Scientist: One arginine on a target helix meets a serine, a leucine and two acidic side chains of the binder. The target is the tail assembly chaperone of Microbacterium sp. ZXX196: MAETAKKRPQDHKPKAPEKVEITIGDRTVPGKKVVVDGIEVRVPDEALDDFELLDDIRGFQDAQDASRLPSLVRRLVGAEWKTVMDGLRDKETGRVGVERASTFVMDLFEALAPNS

The starting design is a 69-residue minibinder: SEEELEEELEEEAEELIEEAIANGAEPIEILGAAFAFLRRLEREGIPQKILNRVFSFMLDLIEEFIARQ

Predicted starting complex, target first:
Amino acid sequence: MAETAKKRPQDHKPKAPEKVEITIGDRTVPGKKVVVDGIEVRVPDEALDDFELLDDIRGFQDAQDASRLPSLVRRLVGAEWKTVMDGLRDKETGRVGVERASTFVMDLFEALAPNS
Amino acid sequence: SEEELEEELEEEAEELIEEAIANGAEPIEILGAAFAFLRRLEREGIPQKILNRVFSFMLDLIEEFIARQ
């Protein structure tokens, strides 16, 4: 856990994440919209009803196991996978770095916190 | 002792999660609050082993809440 920390005054925290509707196939479900690392991400409210995602989250945090990140991100952002990867991709190398992806995930979860 | 510290942190974590539930937060928002709490504890110097146990405790509570939905 050696990523650069940003310190924010409490009075600059955004309010609760924006409520949105998300189309998944032929369903419309409620979700939240946040912007992380310049990338607009929509996460369904029902995303955590997924034991494989919960397992990836435990592995990522418990073991500091970055190898869980690809599966974790795919399950968390779903159909937005390509958009998120494009936003994280380094234009000069063409790679999505592990450290940037790890920071993105932690920032994404924190952005989803109510009134944090 | 480490055991006493972990217990105190778990009590604080449980209160955090219960408050979020009472305020109508969705499970994904509660997980967000759990991560924010962990990052705060990390900045306070709590050892990683304790952070992992507290997170596992929080995730257990969140999973239980999801099952009741």

How do they fit together?

Colleague: The structures and binding changes here are all computational predictions, not observations. That arginine is target R58, which faces binder helix 3. Binder helix 2 covers hydrophobic target residues, including L48, I57 and F109, and its R39 forms salt bridges with target D107 and E110.

Scientist: Each variant builds on the running best, initially the starting design. What do the binder substitutions P27->N, L59->E and E63->Q do?

Colleague: Together they are predicted to diminish binding greatly. In helix 2, N27 only grazes target L48, where proline packs. In helix 3, E59 gains a salt bridge to target R58 while Q63 loses one. Moving the charge may be a poor trade, but no substitution can be blamed alone.

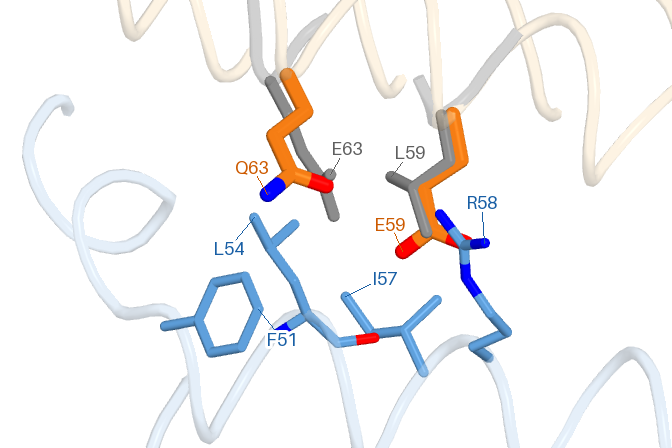
L59->E and E63->Q beside target F51, L54, I57 and R58, with old side chains gray, new ones orange and target residues blue. Throughout, dashed lines are the polar contacts of just the one model drawn; only those that persist from model to model count as bonds in the text.

Scientist: What about E42->I, in helix 2?

Colleague: Predicted binding is about unchanged. Neither side chain holds a steady contact with the target, so the added hydrophobic surface presumably has nothing to cover.

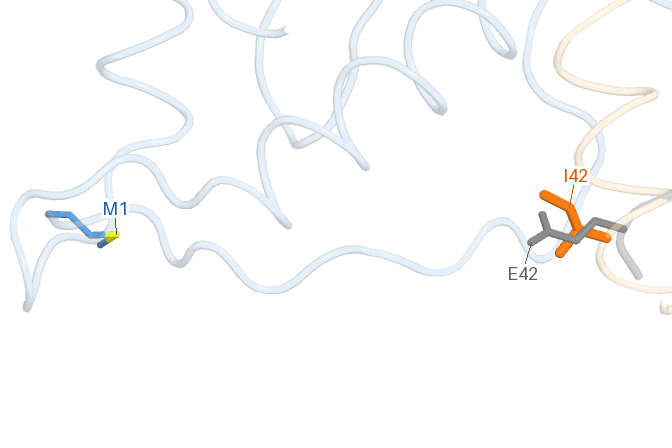
E42->I, shown with target M1.

Scientist: And F35->L, in the same helix?

Colleague: That is computed to be unfavorable. Phenylalanine rests against target I57 and F109, whereas leucine keeps F109 and exchanges I57 for M106. The larger aromatic ring probably fills this hydrophobic patch better.

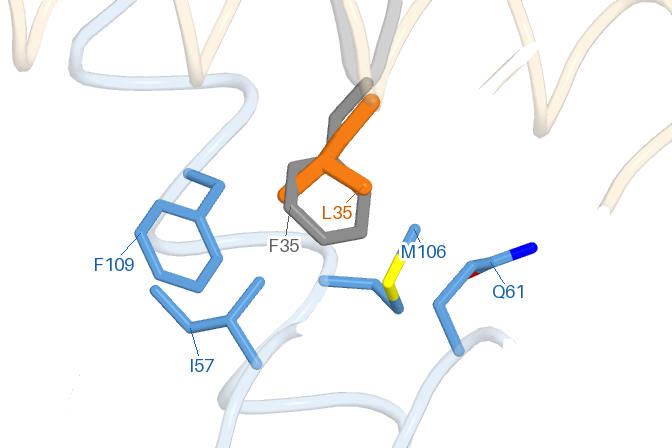
F35->L among target I57, Q61, M106 and F109.

Scientist: How does L38->H with S56->W fare?

Colleague: The pair is computed to be roughly neutral. Binder H38 replaces packing against target Q61 with a hydrogen bond, while W56 makes the opposite exchange at target R58. Binder N52 also loses hold of target D62. Gains and losses may cancel.

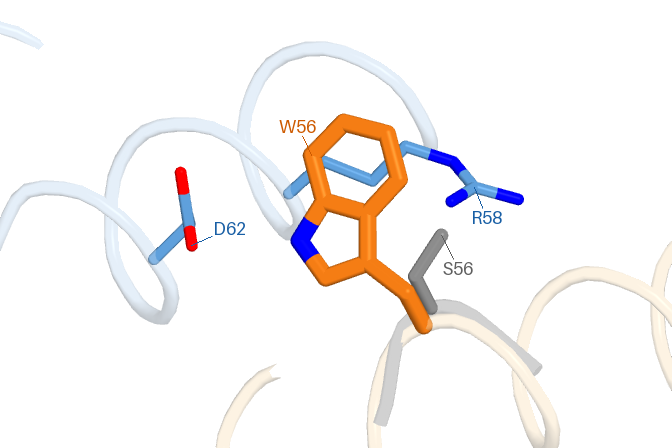
S56->W beside target R58 and D62.

Scientist: What happens with E29->D, early in helix 2?

Colleague: It is predicted to diminish binding sharply. Glutamate lies against target K32 and P114. Aspartate keeps P114 and forms a salt bridge to K32, but its charge sits close to target D45. Repulsion between the two acids may outweigh the bridge.

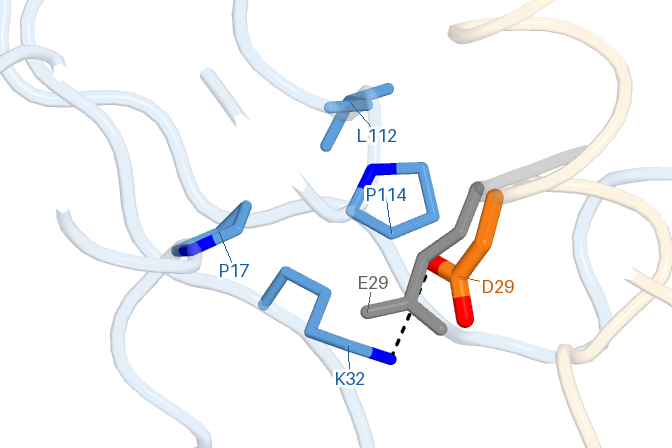
E29->D with target P17, K32, L112 and P114.

Scientist: Suppose E26->Q, G32->Y and F35->R come together.

Colleague: That variant is computed to be highly unfavorable, and it has no reliable bound arrangement. In the running best, binder G32 lies just against target F109, E110 and A113, so tyrosine may not fit. Arginine would also bring charge to the hydrophobic patch under binder F35. Neither effect is separable from the loop substitution beside target D45.

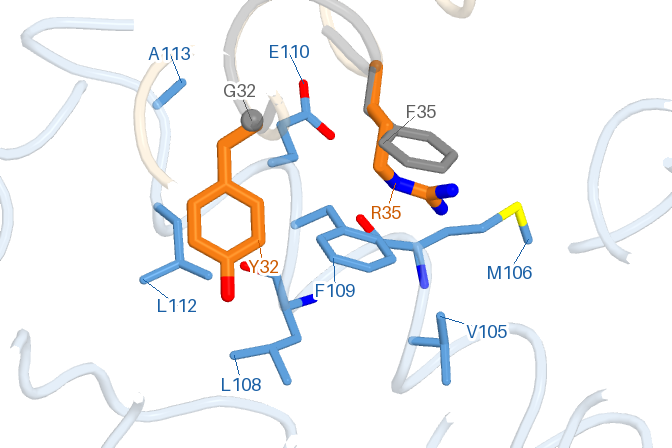
G32->Y and F35->R laid onto the earlier design's pose, near target M106, F109, E110 and A113.

Scientist: What of A25->V, A36->S and E63->D?

Colleague: The combination is predicted to diminish binding. Binder V25, in the loop, makes fuller contact with target P114, but S36 eases away from target E110. The shorter D63 keeps the salt bridge to target R58 without packing against L54. Binder L38 and R39 lose packing too, so several small losses may add up.

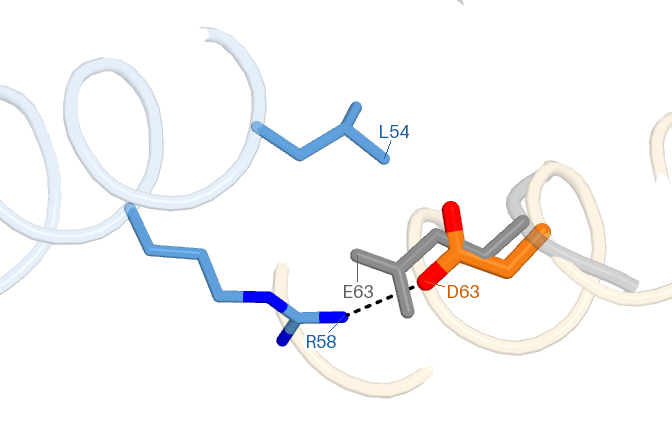
E63->D beside target L54 and R58.

Scientist: And A33->M with Q48->N?

Colleague: Computed binding hardly moves. In helix 2, methionine settles against target A113 and P114, which alanine only brushes. In helix 3, asparagine gives up faint contacts with target Q61 and Q64. The added packing brings no evident net benefit.

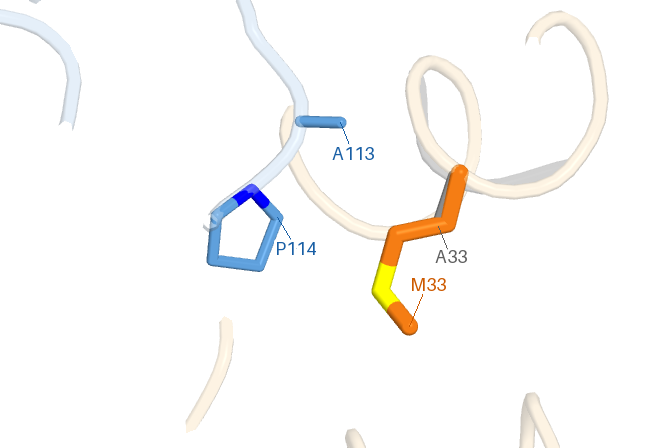
A33->M next to target A113 and P114.

Scientist: What does A25->Y do by itself?

Colleague: It is predicted to boost binding, and this variant becomes the running best. Tyrosine in the binder loop lies against target P114, which alanine scarcely reaches. Aromatic rings often pair well with proline, a plausible reason here. Binder E29 also gains a salt bridge to target K32, though that appears in neutral and unfavorable variants too.

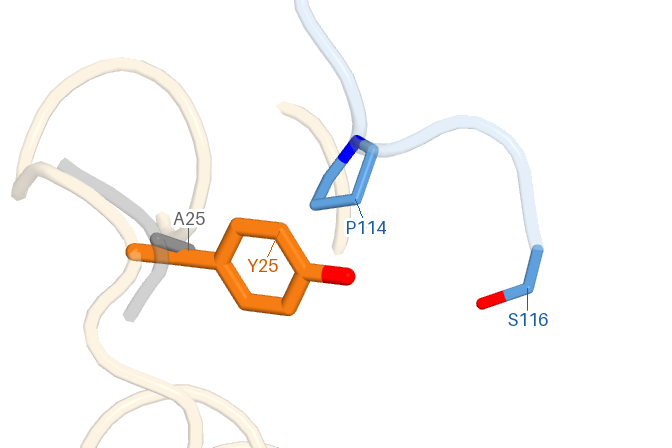
A25->Y with target P114 and S116.

Scientist: With Y25 carried forward, how about E26->K, P27->F and L38->M?

Colleague: These are computed to be strongly unfavorable. The original residues meet target D45, L48 and Q61, respectively. The variant cannot be placed with confidence, so its contacts offer no explanation.

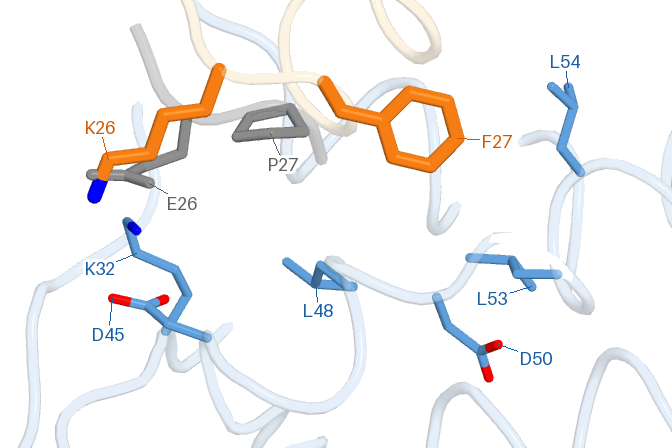
P27->F and E26->K near target K32, D45, L48 and L54.

Scientist: And I28->L, E29->K and A36->N, all in helix 2?

Colleague: They are predicted to diminish binding severely, leaving the binder's position uncertain. In the running best, I28 nestles among target V43, L48, F109 and L112, E29 pairs with target K32, and A36 skims target E110. Lysine facing lysine could repel, though either other substitution may contribute.

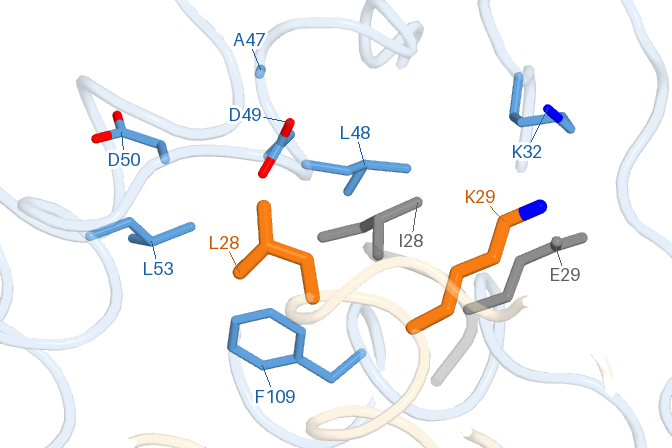
I28->L and E29->K with target K32, L48 and F109.

Scientist: What about E26->Q alone?

Colleague: It leaves predicted binding much as it is. Glutamine still rests against target D45 and removes the pairing of like charges, so repulsion at this loop position seems to cost little. The running best keeps E26.

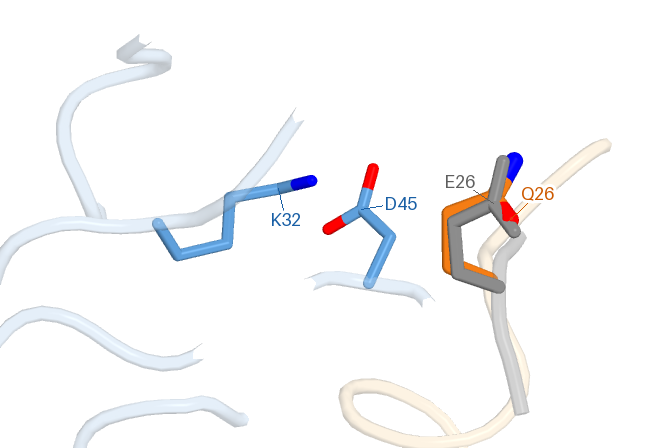
E26->Q beside target K32 and D45.

Scientist: How do A33->G and L59->F turn out?

Colleague: The pair is computed to be favorable and joins the running best. Binder L59 packs against target R58, whereas F59 reaches L54 and I57 as well. Glycine, like alanine, only grazes target A113 and P114. Binder N52 shifts its hydrogen bond from target D62 to Q64. The ring's wider coverage is the likelier cause, though no variant isolates it.

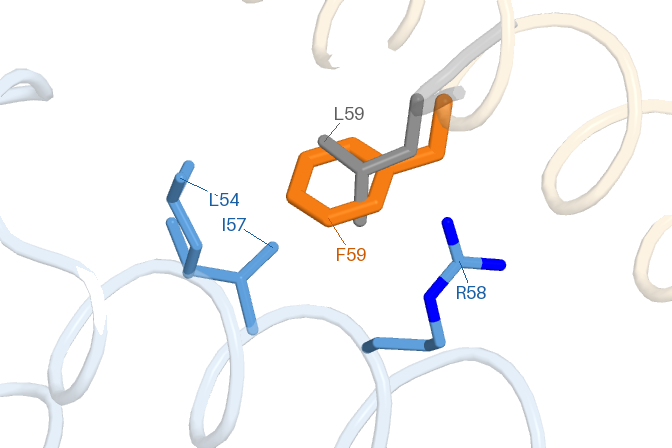
L59->F with target L54, I57 and R58.

Scientist: Then E18->N, Y25->N and F59->Y?

Colleague: Predicted binding stays about level, and none is kept. Binder Y59 preserves the ring's packing and adds a hydrogen bond to the backbone of target L54, while binder S56 loses its bond to target R58. Binder N25 still meets target P114, so a ring may not be essential there. Position 18, in helix 1, has no steady contact either way.

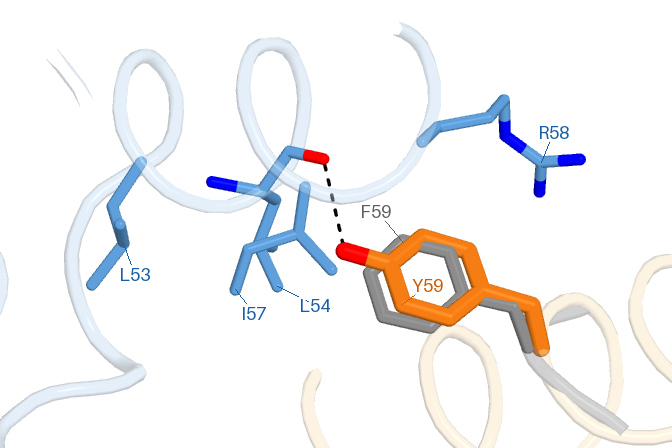
F59->Y among target L53, L54, I57 and R58.

Scientist: What comes of F35->D with L38->Y?

Colleague: It is predicted to diminish binding greatly, with no dependable placement of the binder. In the running best, F35 covers target M106 and F109, where burying a carboxylate would probably be costly. Tyrosine's bulk near target Q61 could matter too.

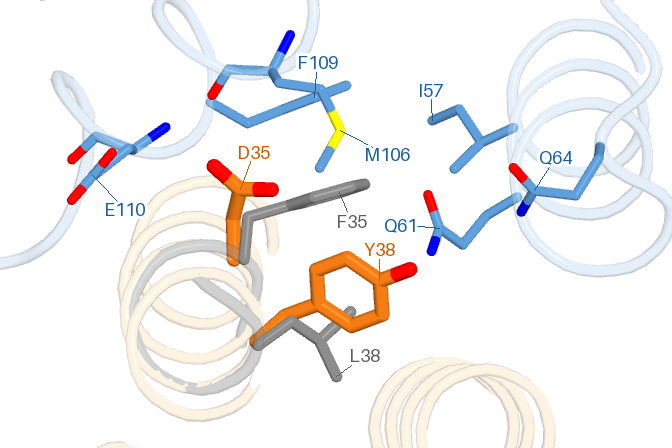
F35->D and L38->Y laid onto the earlier design's pose, near target I57, Q61, M106 and F109.

Scientist: And Q48->M, in helix 3?

Colleague: That is computed to be about neutral. Glutamine only brushes target Q61 and Q64, and methionine finds no lasting partner, which suggests a peripheral position.

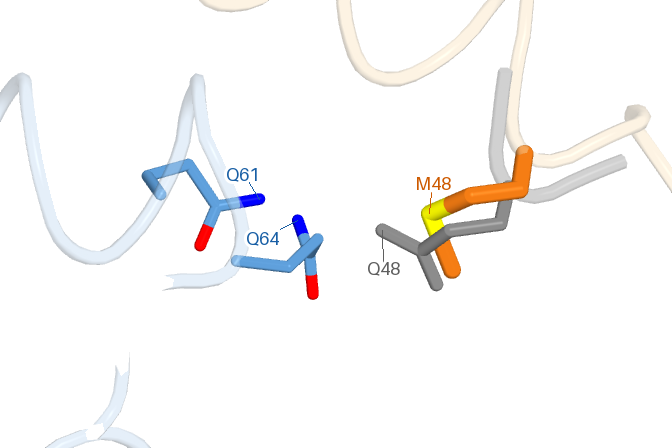
Q48->M with target Q61 and Q64.

Scientist: How about I28->M and G32->D?

Colleague: The computed effect is very unfavorable, and no trustworthy complex emerges. Binder G32 sits close to target F109, E110, L112 and A113, so aspartate could crowd that surface and repel E110. Methionine may also fit the neighboring hydrophobic cluster less well than the branched isoleucine.

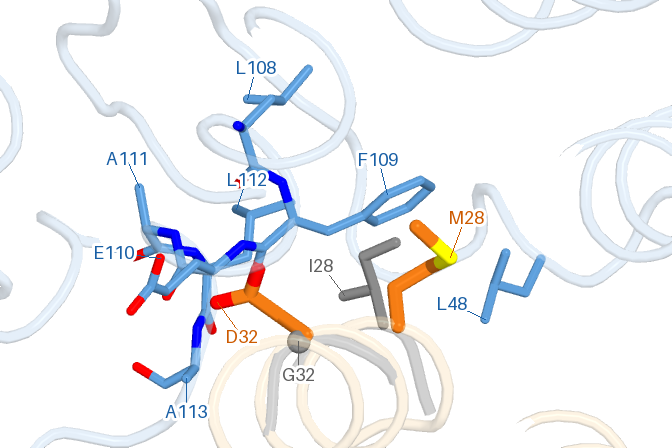
I28->M and G32->D laid onto the earlier design's pose, near target L48, F109, E110 and L112.

Scientist: What do A20->L, P27->A and I46->A give?

Colleague: They are predicted to boost binding, and all three are carried forward. Binder L20, in helix 1, just reaches target P114, A27 has less contact than proline with target L48, and loop position 46 has no steady partner before or after. Elsewhere, binder F35 and L38 gain packing against target I57 and Q61, while binder I28 loses target F109. The binder may settle differently, but the contacts don't clearly explain the gain.

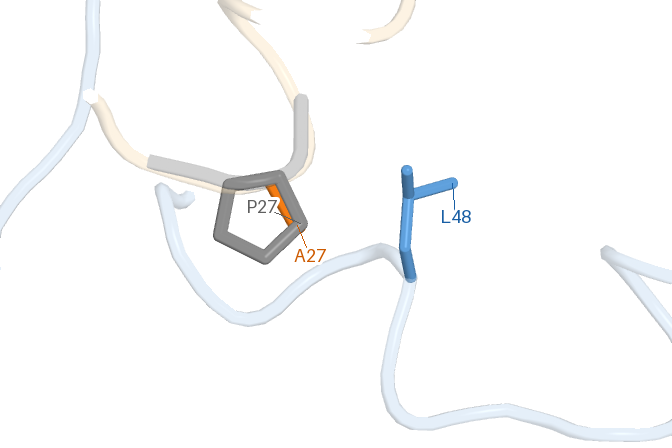
P27->A beside target L48.

Scientist: And G33->S, L38->I and R40->K, along helix 2?

Colleague: Binding is predicted to be essentially the same, so the running best stands. Serine skims target A113 and P114 as glycine does, isoleucine draws back from target Q61, and position 40 still lacks a steady contact. New packing of binder A36 against target E110 may compensate.

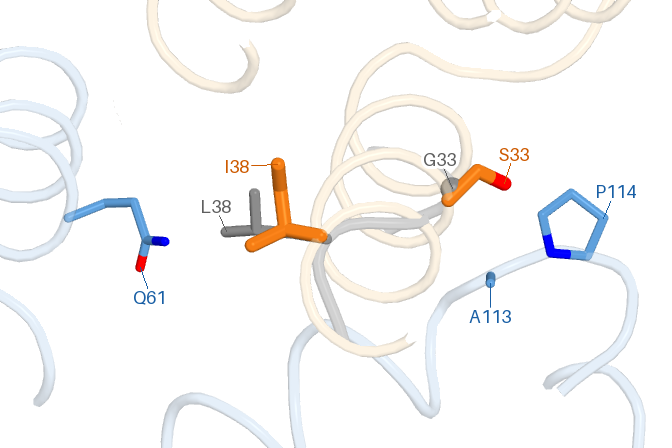
G33->S and L38->I with target Q61, A113 and P114.

Scientist: Which design is best overall?

Colleague: The one carrying A20->L, A25->Y, P27->A, A33->G, I46->A and L59->F, which together are predicted to boost binding greatly over the start: SEEELEEELEEEAEELIEELIANGYEAIEILGGAFAFLRRLEREGAPQKILNRVFSFMFDLIEEFIARQ

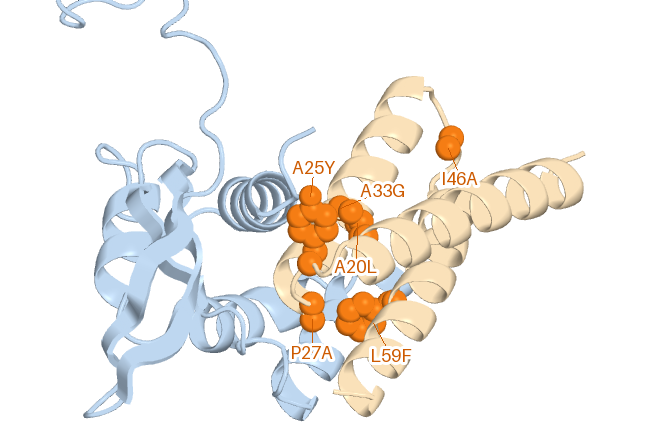
The whole final complex, with the target pale blue, the binder pale orange and side chains that differ from the start as orange spheres.

Scientist: So what does this target want from a binder?

Colleague: The predictions favor a hydrophobic face on helix 2, with I28 and L31 around target L48, and phenylalanine at 35 across target I57, M106 and F109. They favor tyrosine at binder position 25 against target P114 and, less certainly, an aromatic ring at 59 over target L54, I57 and R58. Around these, the best design keeps complementary charges: binder D60 and E63 for target R58, binder R39 for target D107 and E110, and binder E29 for target K32.

They disfavor shortening binder E29 to aspartate or replacing F35 with leucine. Charge at 35, lysine at 29, and bulky or acidic replacements for G32 also look worth avoiding, though that evidence comes only from combined substitutions.